# Designing an antibody Fv against an SMI1/KNR4 family protein

The target, an SMI1/KNR4 family protein: MSKINELWNKEKLPTKDGIYFANGESFSFLAEFYPYVFIKKGESFNLVDFLNKNPDCITTIDIFQKIKIQMGGTCLLGEGSHGSEGFIAYISSDEKLNWVIYFEESNPFINAIELPDKFLEVESSANYRIILDLKNPINIVSIKGIEM

The starting Fv, numbered sequentially along each chain: VH: EVQLQESGPSLVKPSQTLSLTCSVTGDSVKHGQWSWIRKFPGNKLEYMGYILRSGRKFYHPSLKSRISITRDTSKNQYYLQLNSVTTEDTATYYCARLLNGYWGQGTSVTVSS VL: DIVLTQSPATLSVTPGDSVSLSCRASQSVGYNLHWYQQKSHESPRLLIKYVSRSLSGIPSRFSGSGSGTDFTLSINSVETEDFGMYFCQQFSPGSVTFGGGTKLEIK

Co-folded model of the target and the binder:
């Protein structure tokens, strides 16, 4: 069982911006949420090594929404216990974690809308949306904000 | 259960530095976003600033030139320093983990000669 | 700087009345709007986070609604322990502000 699955089964996530796959692969995100929302794929990293150096970099999650995906699986959205955090998780049709995205400062993700071709539009409580390709979630496709 | 407790002087003279300590139990100050808020006479709340897990800080612009928020993870405490105080800094000061709704009891500080 | 304007400043009611407290933001804060209650000699108590999500232990008579710039805290059938100050608060990235408060008092 990969480290991310062990954490997920305890309703916990590591507090490093990134995407964590059930197979044990982890990629960082380079993200800013003020004054503009900006998310880029960073480098791969070893989650076990990260946690060995940072054993207290763990958050407990709170699930705000569960959304059934018509093409299979379930999307879970919410926050962490440290505030300002947000996560997006995808559970396959066999009820196993496929991947989870975490951001320390995204604010909670509160809703999502399924789009054609396995895309997902996810809304943050901070009044912006991100578009995910469920076939390749490591690449955030676009970011949409409401003009201030 | 996370608990916060403010401590420090109740009386500070004008032009001095106000120094307050927040002692935390039930969680580590390495996690989350740890804030200072003050309540003026007349029930007006002012957010002063915070410190994040990374050590990144935010200070309210009106206070930026004279505020400092720091932490000591070995003591599980974080601190407020407010330089060059005037009588307008008289308030009840709270430490808080604001996004979770955890607040200390507050400590009353009077700035007077 | 995001200004939160609460109205009315004072609301006088009889126990059993239902009331609505208004909070208006000077610019959109999305859903990042929270409600606190503060009674005399107590610390603020978080009632509602992210517009409408009640914390554990908060009576069901409290509810929140709104989005963007206009938000409402509703109290269905006010009880005697509900009298006190109510503050809205926003926590957008790089900005945290409180409203001026609404005093809920017995008529």
């Amino acid at each position: 069982m990969s480290k991310i699955n062990e954490l997920w089964n305890k309703e916990k996530l590591p507090t490093k911006d990134g995407i964590y796959f059930a197979n044990g692969e982890s990629f960082s995100f380079l993200a800013e949420f003020y004054p503009y929302v900006f998310i880029k794929k960073g480098e791969s990293f070893n989650l076990v090594d990260f946690l060995n150096k940072n054993p207290d970099c763990i958050t407990t999650i709170d699930i705000f929404q569960k959304i059934k995906i018509q093409m299979g699986g379930t999307c879970l959205l919410g926050e962490g216990s440290h505030g300002s955090e947000g996560f997006i998780a995808y559970i396959s049709s066999d009820e196993k974690l496929n991947w989870v995205i975490y951001f320390e400062e995204s604010n909670p993700f509160i809703n999502a809308i399924e789009l054609p071709d396995k895309f997902l539009e996810v809304e943050s409580s901070a009044n912006y949306r991100i578009i995910l390709d469920l076939k390749n979630p490591i690449n955030i496709v676009s970011i949409k904000g409401i003009e201030m | 259960e996370v608990q916060l407790q403010e401590s420090g002087p109740s009386l500070v003279k004008p032009s001095q530095t106000l120094s307050l300590t927040c002692s935390v139990t039930g969680d580590s100050v390495k996690h989350g976003q740890w804030s200072w808020i003050r309540k003026f006479p007349g029930n007006k709340l002012e957010y002063m600033g915070y410190i994040l897990r990374s050590g990144r800080k935010f200070y309210h612009p009106s206070l930026k030139s004279r505020i400092s928020i720091t932490r000591d993870t070995s003591k599980n405490q974080y601190y407020l320093q407010l330089n060059s105080v005037t009588t307008e800094d008289t308030a009840t000061y709270y430490c808080a983990r604001l996004l979770n709704g955890y607040w200390g009891q507050g400590t009353s500080v009077t700035v007077s000669s | 700087d995001i200004v939160l304007t609460q109205s009315p400043a004072t609301l006088s009611v009889t126990p059993g009345d239902s009331v609505s407290l208004s909070c208006r933001a000077s610019q959109s804060v999305g859903y990042n709007l929270h409600w606190y209650q503060q009674k005399s000699h107590e610390s603020p108590r978080l009632l509602i986070k992210y517009v409408s999500r009640s914390l554990s232990g908060i009576p069901s008579r409290f509810s929140g609604s709104g989005s963007g710039t206009d938000f409402t805290l509703s109290i269905n059938s006010v009880e005697t322990e509900d009298f006190g100050m109510y503050f809205c608060q926003q926590f957008s990235p790089g900005s945290v502000t409180f409203g001026g408060g609404t005093k809920l008092e017995i008529k």

All structures and outcomes here are computed predictions, untested by experiment.

## VL Tyr31His

Problem: VL Tyr31, in CDR-L1, rests against target Ile110 and Ser125 and shares a backbone hydrogen bond with that serine. Should the histidine variant be considered a downgrade from the starting design?

Solution: No, it is predicted to be a lateral move, and tyrosine stays. Histidine keeps those contacts and adds a hydrogen bond to target Glu123, which apparently contributes little.

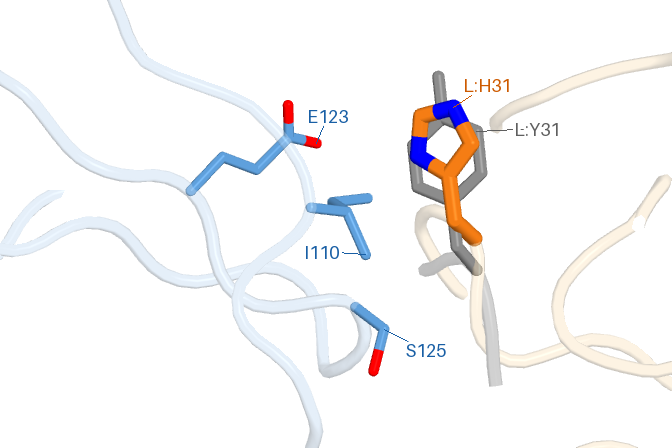
VL Tyr31His, with the old side chain gray, the new one orange, and target Ile110, Glu123 and Ser125 blue. Only one of the repeated predictions is pictured each time, with dashes for its possible hydrogen bonds; the text goes by what most predictions agree on, which may be fewer bonds.

## VH Gly32Gln

Problem: VH Gly32, in CDR-H1, only grazes target His82. What is glutamine here likely to do to binding?

Solution: Likely diminish it greatly, so glycine stays. Glutamine also just grazes His82. VH Arg53 gains a salt bridge to target Glu85 but loses its hydrogen bond to the target Thr15 backbone. VH Lys30 loses its salt bridge to target Asp56, and VH His31 its packing against His82. The added bulk probably displaces the loop.

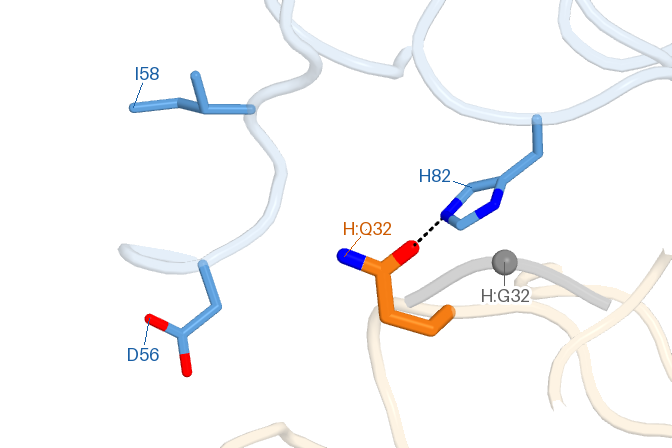
VH Gly32Gln beside target Asp56, Ile58 and His82.

## VL Tyr31Arg

Problem: Arginine replaces VL Tyr31, which lies against target Ile110 and Ser125. Is this variant a stronger binder than the current lead?

Solution: No, it is modelled as equivalent and is not kept. Arginine retains the Ile110 contact but gives up both packing and the backbone bond with Ser125, suggesting that neither is essential here.

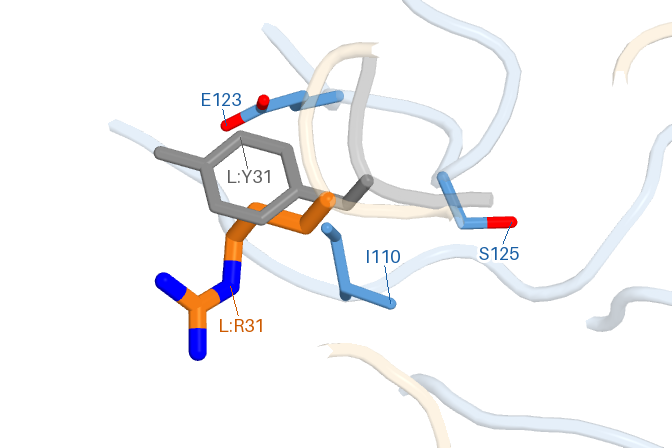
VL Tyr31Arg with target Ile110, Glu123 and Ser125.

## VH Gly32Glu

Problem: VH Gly32, at the edge of target His82, becomes glutamate. How would you describe the impact on binding?

Solution: Strongly negative, most likely, and the swap is dropped. No reliable bound structure emerges. Together with the glutamine result, this suggests that the loop needs glycine's small size or backbone freedom.

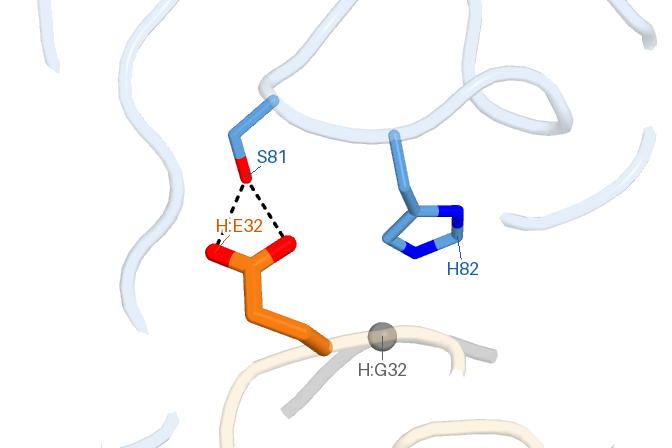
VH Gly32Glu near target Ser81 and His82.

## VH Ser28Tyr, VL Lys49Asn and VL Arg53Met

Problem: VH Ser28 (CDR-H1) brushes target Asp56, VL Lys49 (framework) forms a salt bridge with target Glu79, and VL Arg53 (CDR-L2) leans on target Phe64. Suppose they become tyrosine, asparagine and methionine, respectively. Would the Fv be a poorer binder?

Solution: Yes, a far poorer one by prediction, and none is kept. The new contacts are uncertain. Removing two positive charges, one paired with Glu79, may hurt, but no single swap can be blamed.

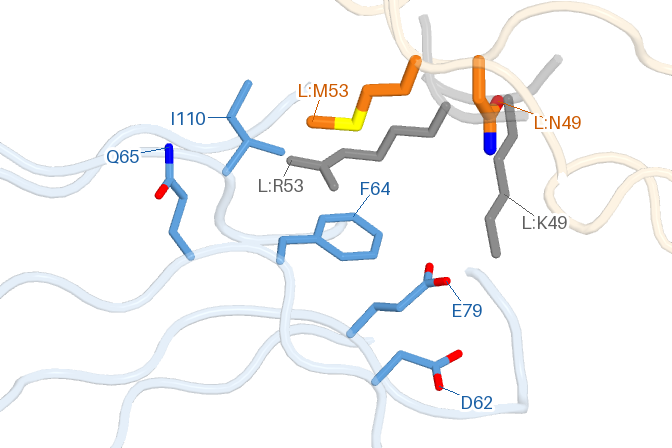
VL Arg53Met and Lys49Asn with target Asp62, Phe64 and Glu79.

## VL Arg53Gln

Problem: VL Arg53 lies against the ring of target Phe64. Would you rate glutamine here as positive, negative or null for affinity?

Solution: Negative, most likely, so arginine stays. Glutamine still touches Phe64, so the contacts do not explain the drop. One possibility is that arginine's positive charge suits the aromatic ring or nearby acidic residues.

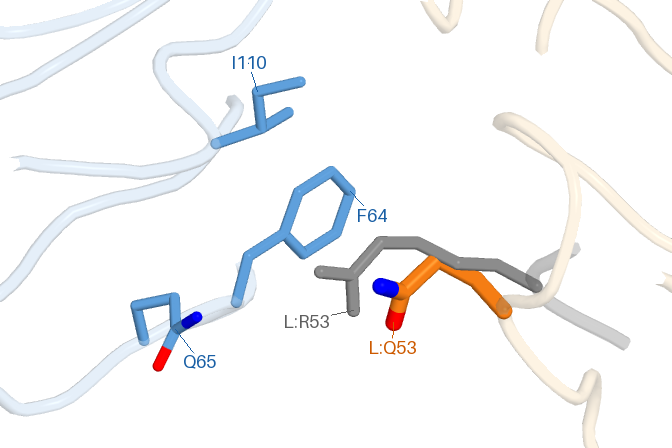
VL Arg53Gln with target Phe64, Gln65 and Ile110.

## VL Tyr50Gln

Problem: VL Tyr50, in CDR-L2, nestles among target Phe64, Pro108 and Ser125. Should the glutamine variant count as a downgrade from the current lead?

Solution: Yes, it is a predicted downgrade and is set aside. Glutamine keeps only the Phe64 contact, and VL Ser28 loses its hydrogen bond to target Asn127. A broad ring probably covers this largely nonpolar patch better than a slim polar side chain.

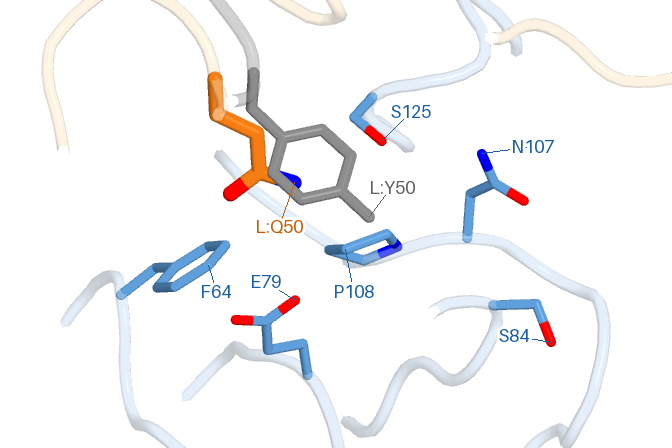
VL Tyr50Gln among target Phe64, Pro108 and Ser125.

## VL Tyr31Lys

Problem: VL Tyr31 contacts target Ile110 and Ser125. What is lysine here likely to do to binding?

Solution: Likely nothing, and the current lead stands. Lysine stops packing against Ser125 but keeps the backbone bond and the Ile110 contact. Its hydrocarbon stem seems an adequate substitute for the ring.

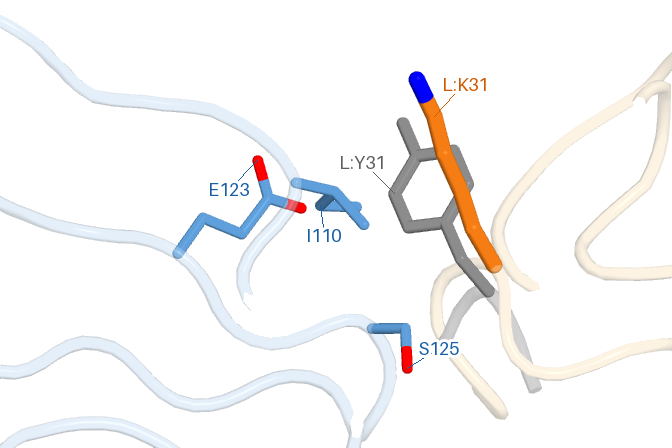
VL Tyr31Lys beside target Ile110, Glu123 and Ser125.

## VL Arg53Gly

Problem: Glycine replaces VL Arg53, the neighbor of target Phe64. Is this variant a stronger binder than the current lead?

Solution: No, it is predicted to be much weaker and is discarded. The complex cannot be modelled with confidence. Glycine has no side chain to lay against Phe64, which may be why it costs more than glutamine does.

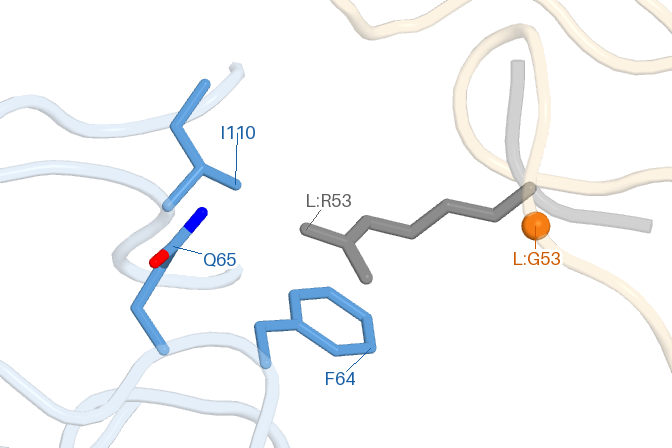
VL Arg53Gly near target Phe64, Gln65 and Ile110.

## VH Arg56Trp, VL Tyr31Phe and VL Tyr50Val

Problem: VH Arg56 (CDR-H2) forms a salt bridge with target Glu105. VL Tyr31 touches target Ile110 and Ser125, and VL Tyr50 touches target Phe64, Pro108 and Ser125. How would you describe the impact on binding of tryptophan, phenylalanine and valine, respectively?

Solution: Very negative, most likely, and all three are dropped. The Fv has no dependable placement on the target. Losing the salt bridge and the VL Tyr50 ring are plausible causes, though the effects cannot be separated.

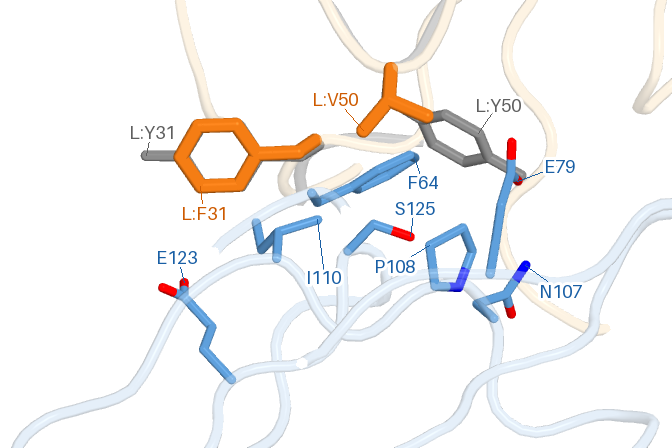
VL Tyr50Val and Tyr31Phe with target Phe64, Pro108, Ile110 and Ser125.

## VL Pro93Ile

Problem: VL Pro93, in CDR-L3, sits against target Tyr34 and Ala126. Suppose isoleucine takes its place. Would the Fv become a poorer binder?

Solution: No, it is expected to be about as good, and proline stays. Isoleucine keeps both contacts and reaches target Phe33, while VL Tyr31 loses its backbone bond to target Ser125. Either nonpolar side chain appears to suit this patch.

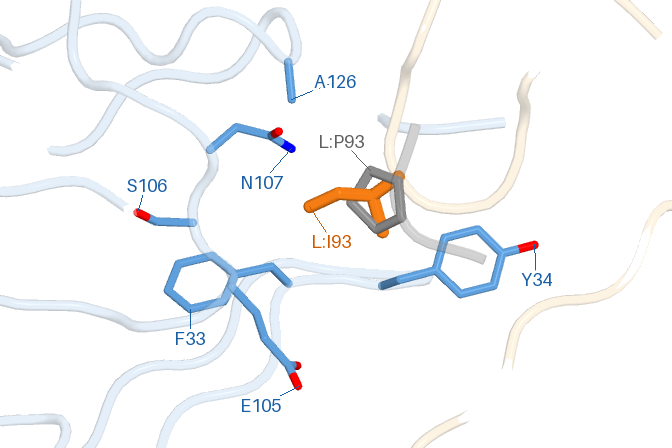
VL Pro93Ile among target Phe33, Tyr34 and Ala126.

## VH Asn100Tyr

Problem: VH Asn100, in CDR-H3, hydrogen-bonds to the backbone of target Ser81. Is tyrosine here positive, negative or null for affinity?

Solution: Positive, most likely, and this variant becomes the current lead. Tyrosine hydrogen-bonds to the backbone of target Gly80 and Gly83 and lies along target Ser81, His82 and Gly83. Fuller coverage of this loop probably helps.

Elsewhere, hydrogen bonds form from VH Gln33 to target Ser84 and from VH Arg97 to target His82. VL Asn32 trades its backbone-to-backbone bond with target Ser125 for another hydrogen bond to that residue.

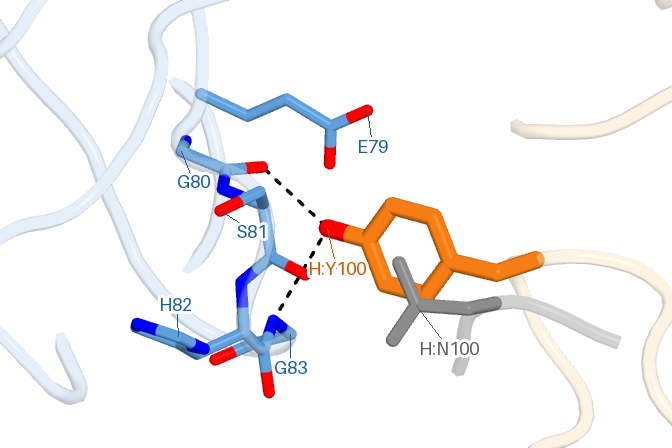
VH Asn100Tyr alongside target Gly80, Ser81, His82 and Gly83.

## VL Pro93Ser

Problem: Serine replaces VL Pro93, which meets target Tyr34 and Ala126. Should this be considered a downgrade from the current lead?

Solution: Yes, a large predicted downgrade, so proline remains. No trustworthy bound arrangement is found. Since isoleucine is tolerated, the likely problem is serine's small, polar side chain more than the loss of proline's rigidity.

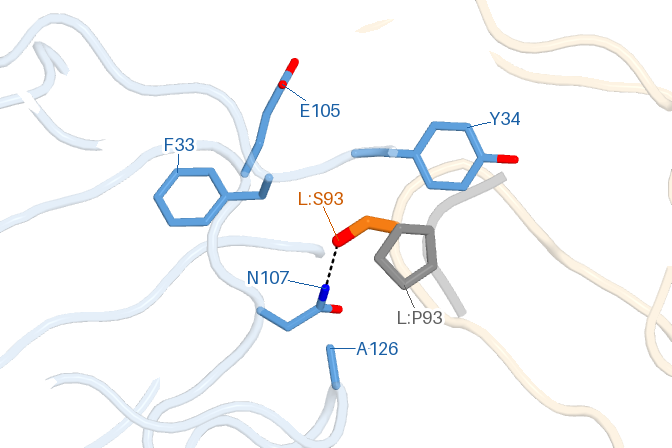
VL Pro93Ser with target Phe33, Tyr34 and Ala126.

## VL Asn32Asp

Problem: In the current lead, VL Asn32 (CDR-L1) hydrogen-bonds to target Asn107 and Ser125 and presses against the latter. What is aspartate likely to do to binding?

Solution: Likely enhance it, and the swap joins VH Asn100Tyr in the current lead. Aspartate keeps these contacts and adds packing against target Ala126. The VL Phe91 backbone gains a hydrogen bond to target Asn107, and VL Pro93 shifts from target Tyr34 to Phe33 and Asn107. VL Arg53 loses a salt bridge to target Asp62.

Aspartate is similar in shape to asparagine but is a stronger hydrogen-bond acceptor, which may seat VL more snugly.

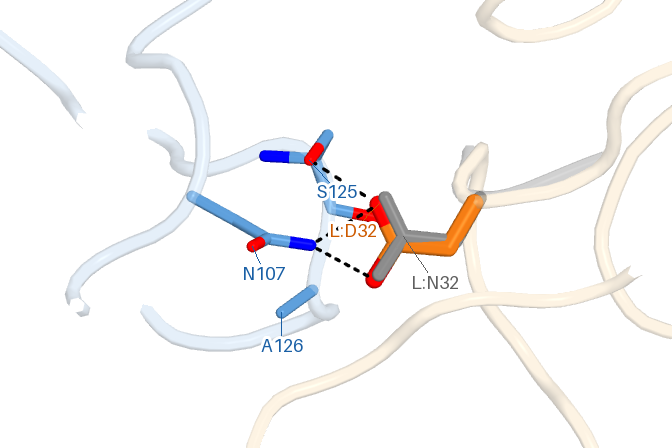
VL Asn32Asp beside target Asn107, Ser125 and Ala126.

## VL Tyr31Pro

Problem: VL Tyr31 still touches target Ile110 and Ser125 and bonds to the serine's backbone. Is the proline variant a stronger binder than the current lead?

Solution: No, it is computed to be far weaker and is not kept. Its contacts cannot be assigned reliably. Proline lacks a backbone NH, but the arginine variant loses the Ser125 bond without penalty, so distortion of CDR-L1 is the likelier cause.

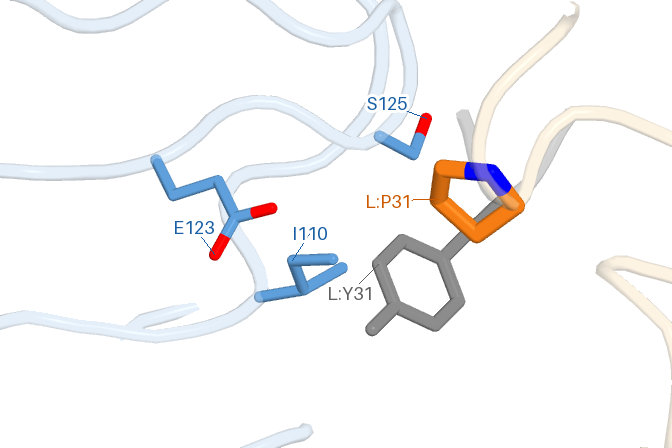
VL Tyr31Pro near target Ile110, Glu123 and Ser125.

## VH Phe58Ile, VH Tyr100Asn and VL Ser92Ile

Problem: VH Phe58 (CDR-H2) has no consistent target contact, and VL Ser92 (CDR-L3) only skims target Asn107. Both become isoleucine, while VH Tyr100, lying along target Gly80 to Gly83, reverts to asparagine. How would you describe the impact on binding?

Solution: Positive, most likely, and all three swaps are carried forward. VH Ile58 meets target Tyr34, and VL Ile92 meets target Ala126 and Met148. VH Asn100 returns to its lone bond with the target Ser81 backbone. VH Gln33 gains packing against target Ser84, VH Arg56 bonds to the target Tyr34 backbone, and VH Arg97 loses its hydrogen bond to target His82.

The new nonpolar contacts may outweigh those given up with tyrosine, but no swap can be credited individually.

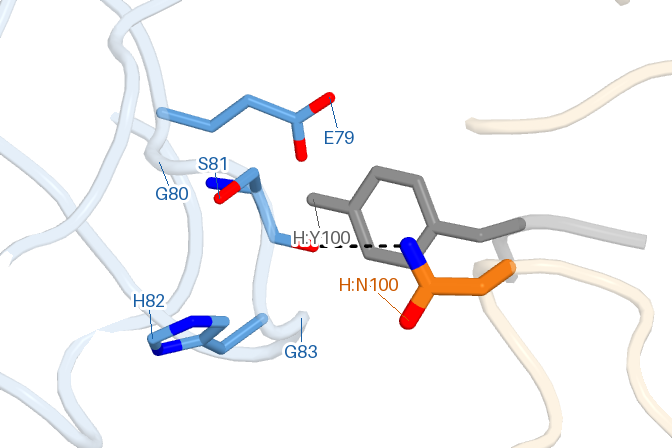
VH Tyr100Asn with target Gly80, Ser81, His82 and Gly83.

## The resulting design

The best design overall carries VH Phe58Ile, VL Asn32Asp and VL Ser92Ile. It is predicted to bind far better than the starting Fv, with a confidently modelled interface.

Its sequence: VH: EVQLQESGPSLVKPSQTLSLTCSVTGDSVKHGQWSWIRKFPGNKLEYMGYILRSGRKIYHPSLKSRISITRDTSKNQYYLQLNSVTTEDTATYYCARLLNGYWGQGTSVTVSS VL: DIVLTQSPATLSVTPGDSVSLSCRASQSVGYDLHWYQQKSHESPRLLIKYVSRSLSGIPSRFSGSGSGTDFTLSINSVETEDFGMYFCQQFIPGSVTFGGGTKLEIK

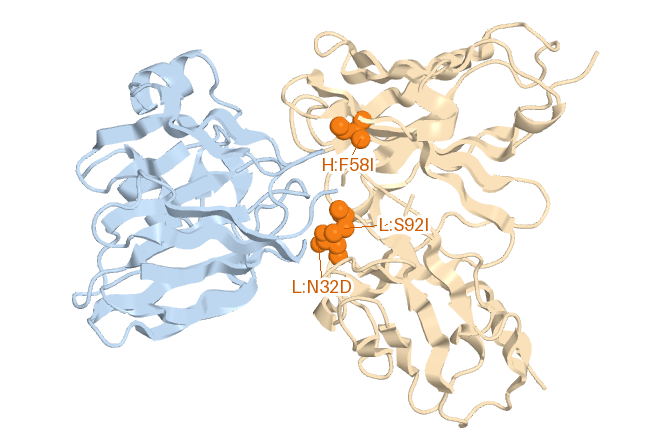
The whole final complex, with the target pale blue, the binder pale orange, and side chains that differ from the start as orange spheres.

## What this target wants from a binder

The predictions favor positive side chains facing the target's acids: VH Lys30, Arg53 and Arg56 pair with target Asp56, Glu104 and Glu105, and VL Lys49 with target Glu79, although none is tested alone. VH His31, Gln33, Arg97 and Asn100 hold the target loop from Ser81 to Ser84. Tyrosine at VH 100 helps as a single swap, yet the best design does without it.

They also favor covering nonpolar patches, with VL Tyr50 and Arg53 on target Phe64, and proline or isoleucine at VL 93 by target Ala126. Isoleucines at VH 58 and VL 92 extend this coverage, with support only as part of a combined change. At VL 32, aspartate is preferred to asparagine for meeting target Asn107 and Ser125.

VL 31 accepts tyrosine, histidine, arginine or lysine about equally. The predictions argue against proline there, glutamine or glutamate in place of VH Gly32, serine at VL 93, glutamine at VL 50, and glutamine or glycine at VL 53.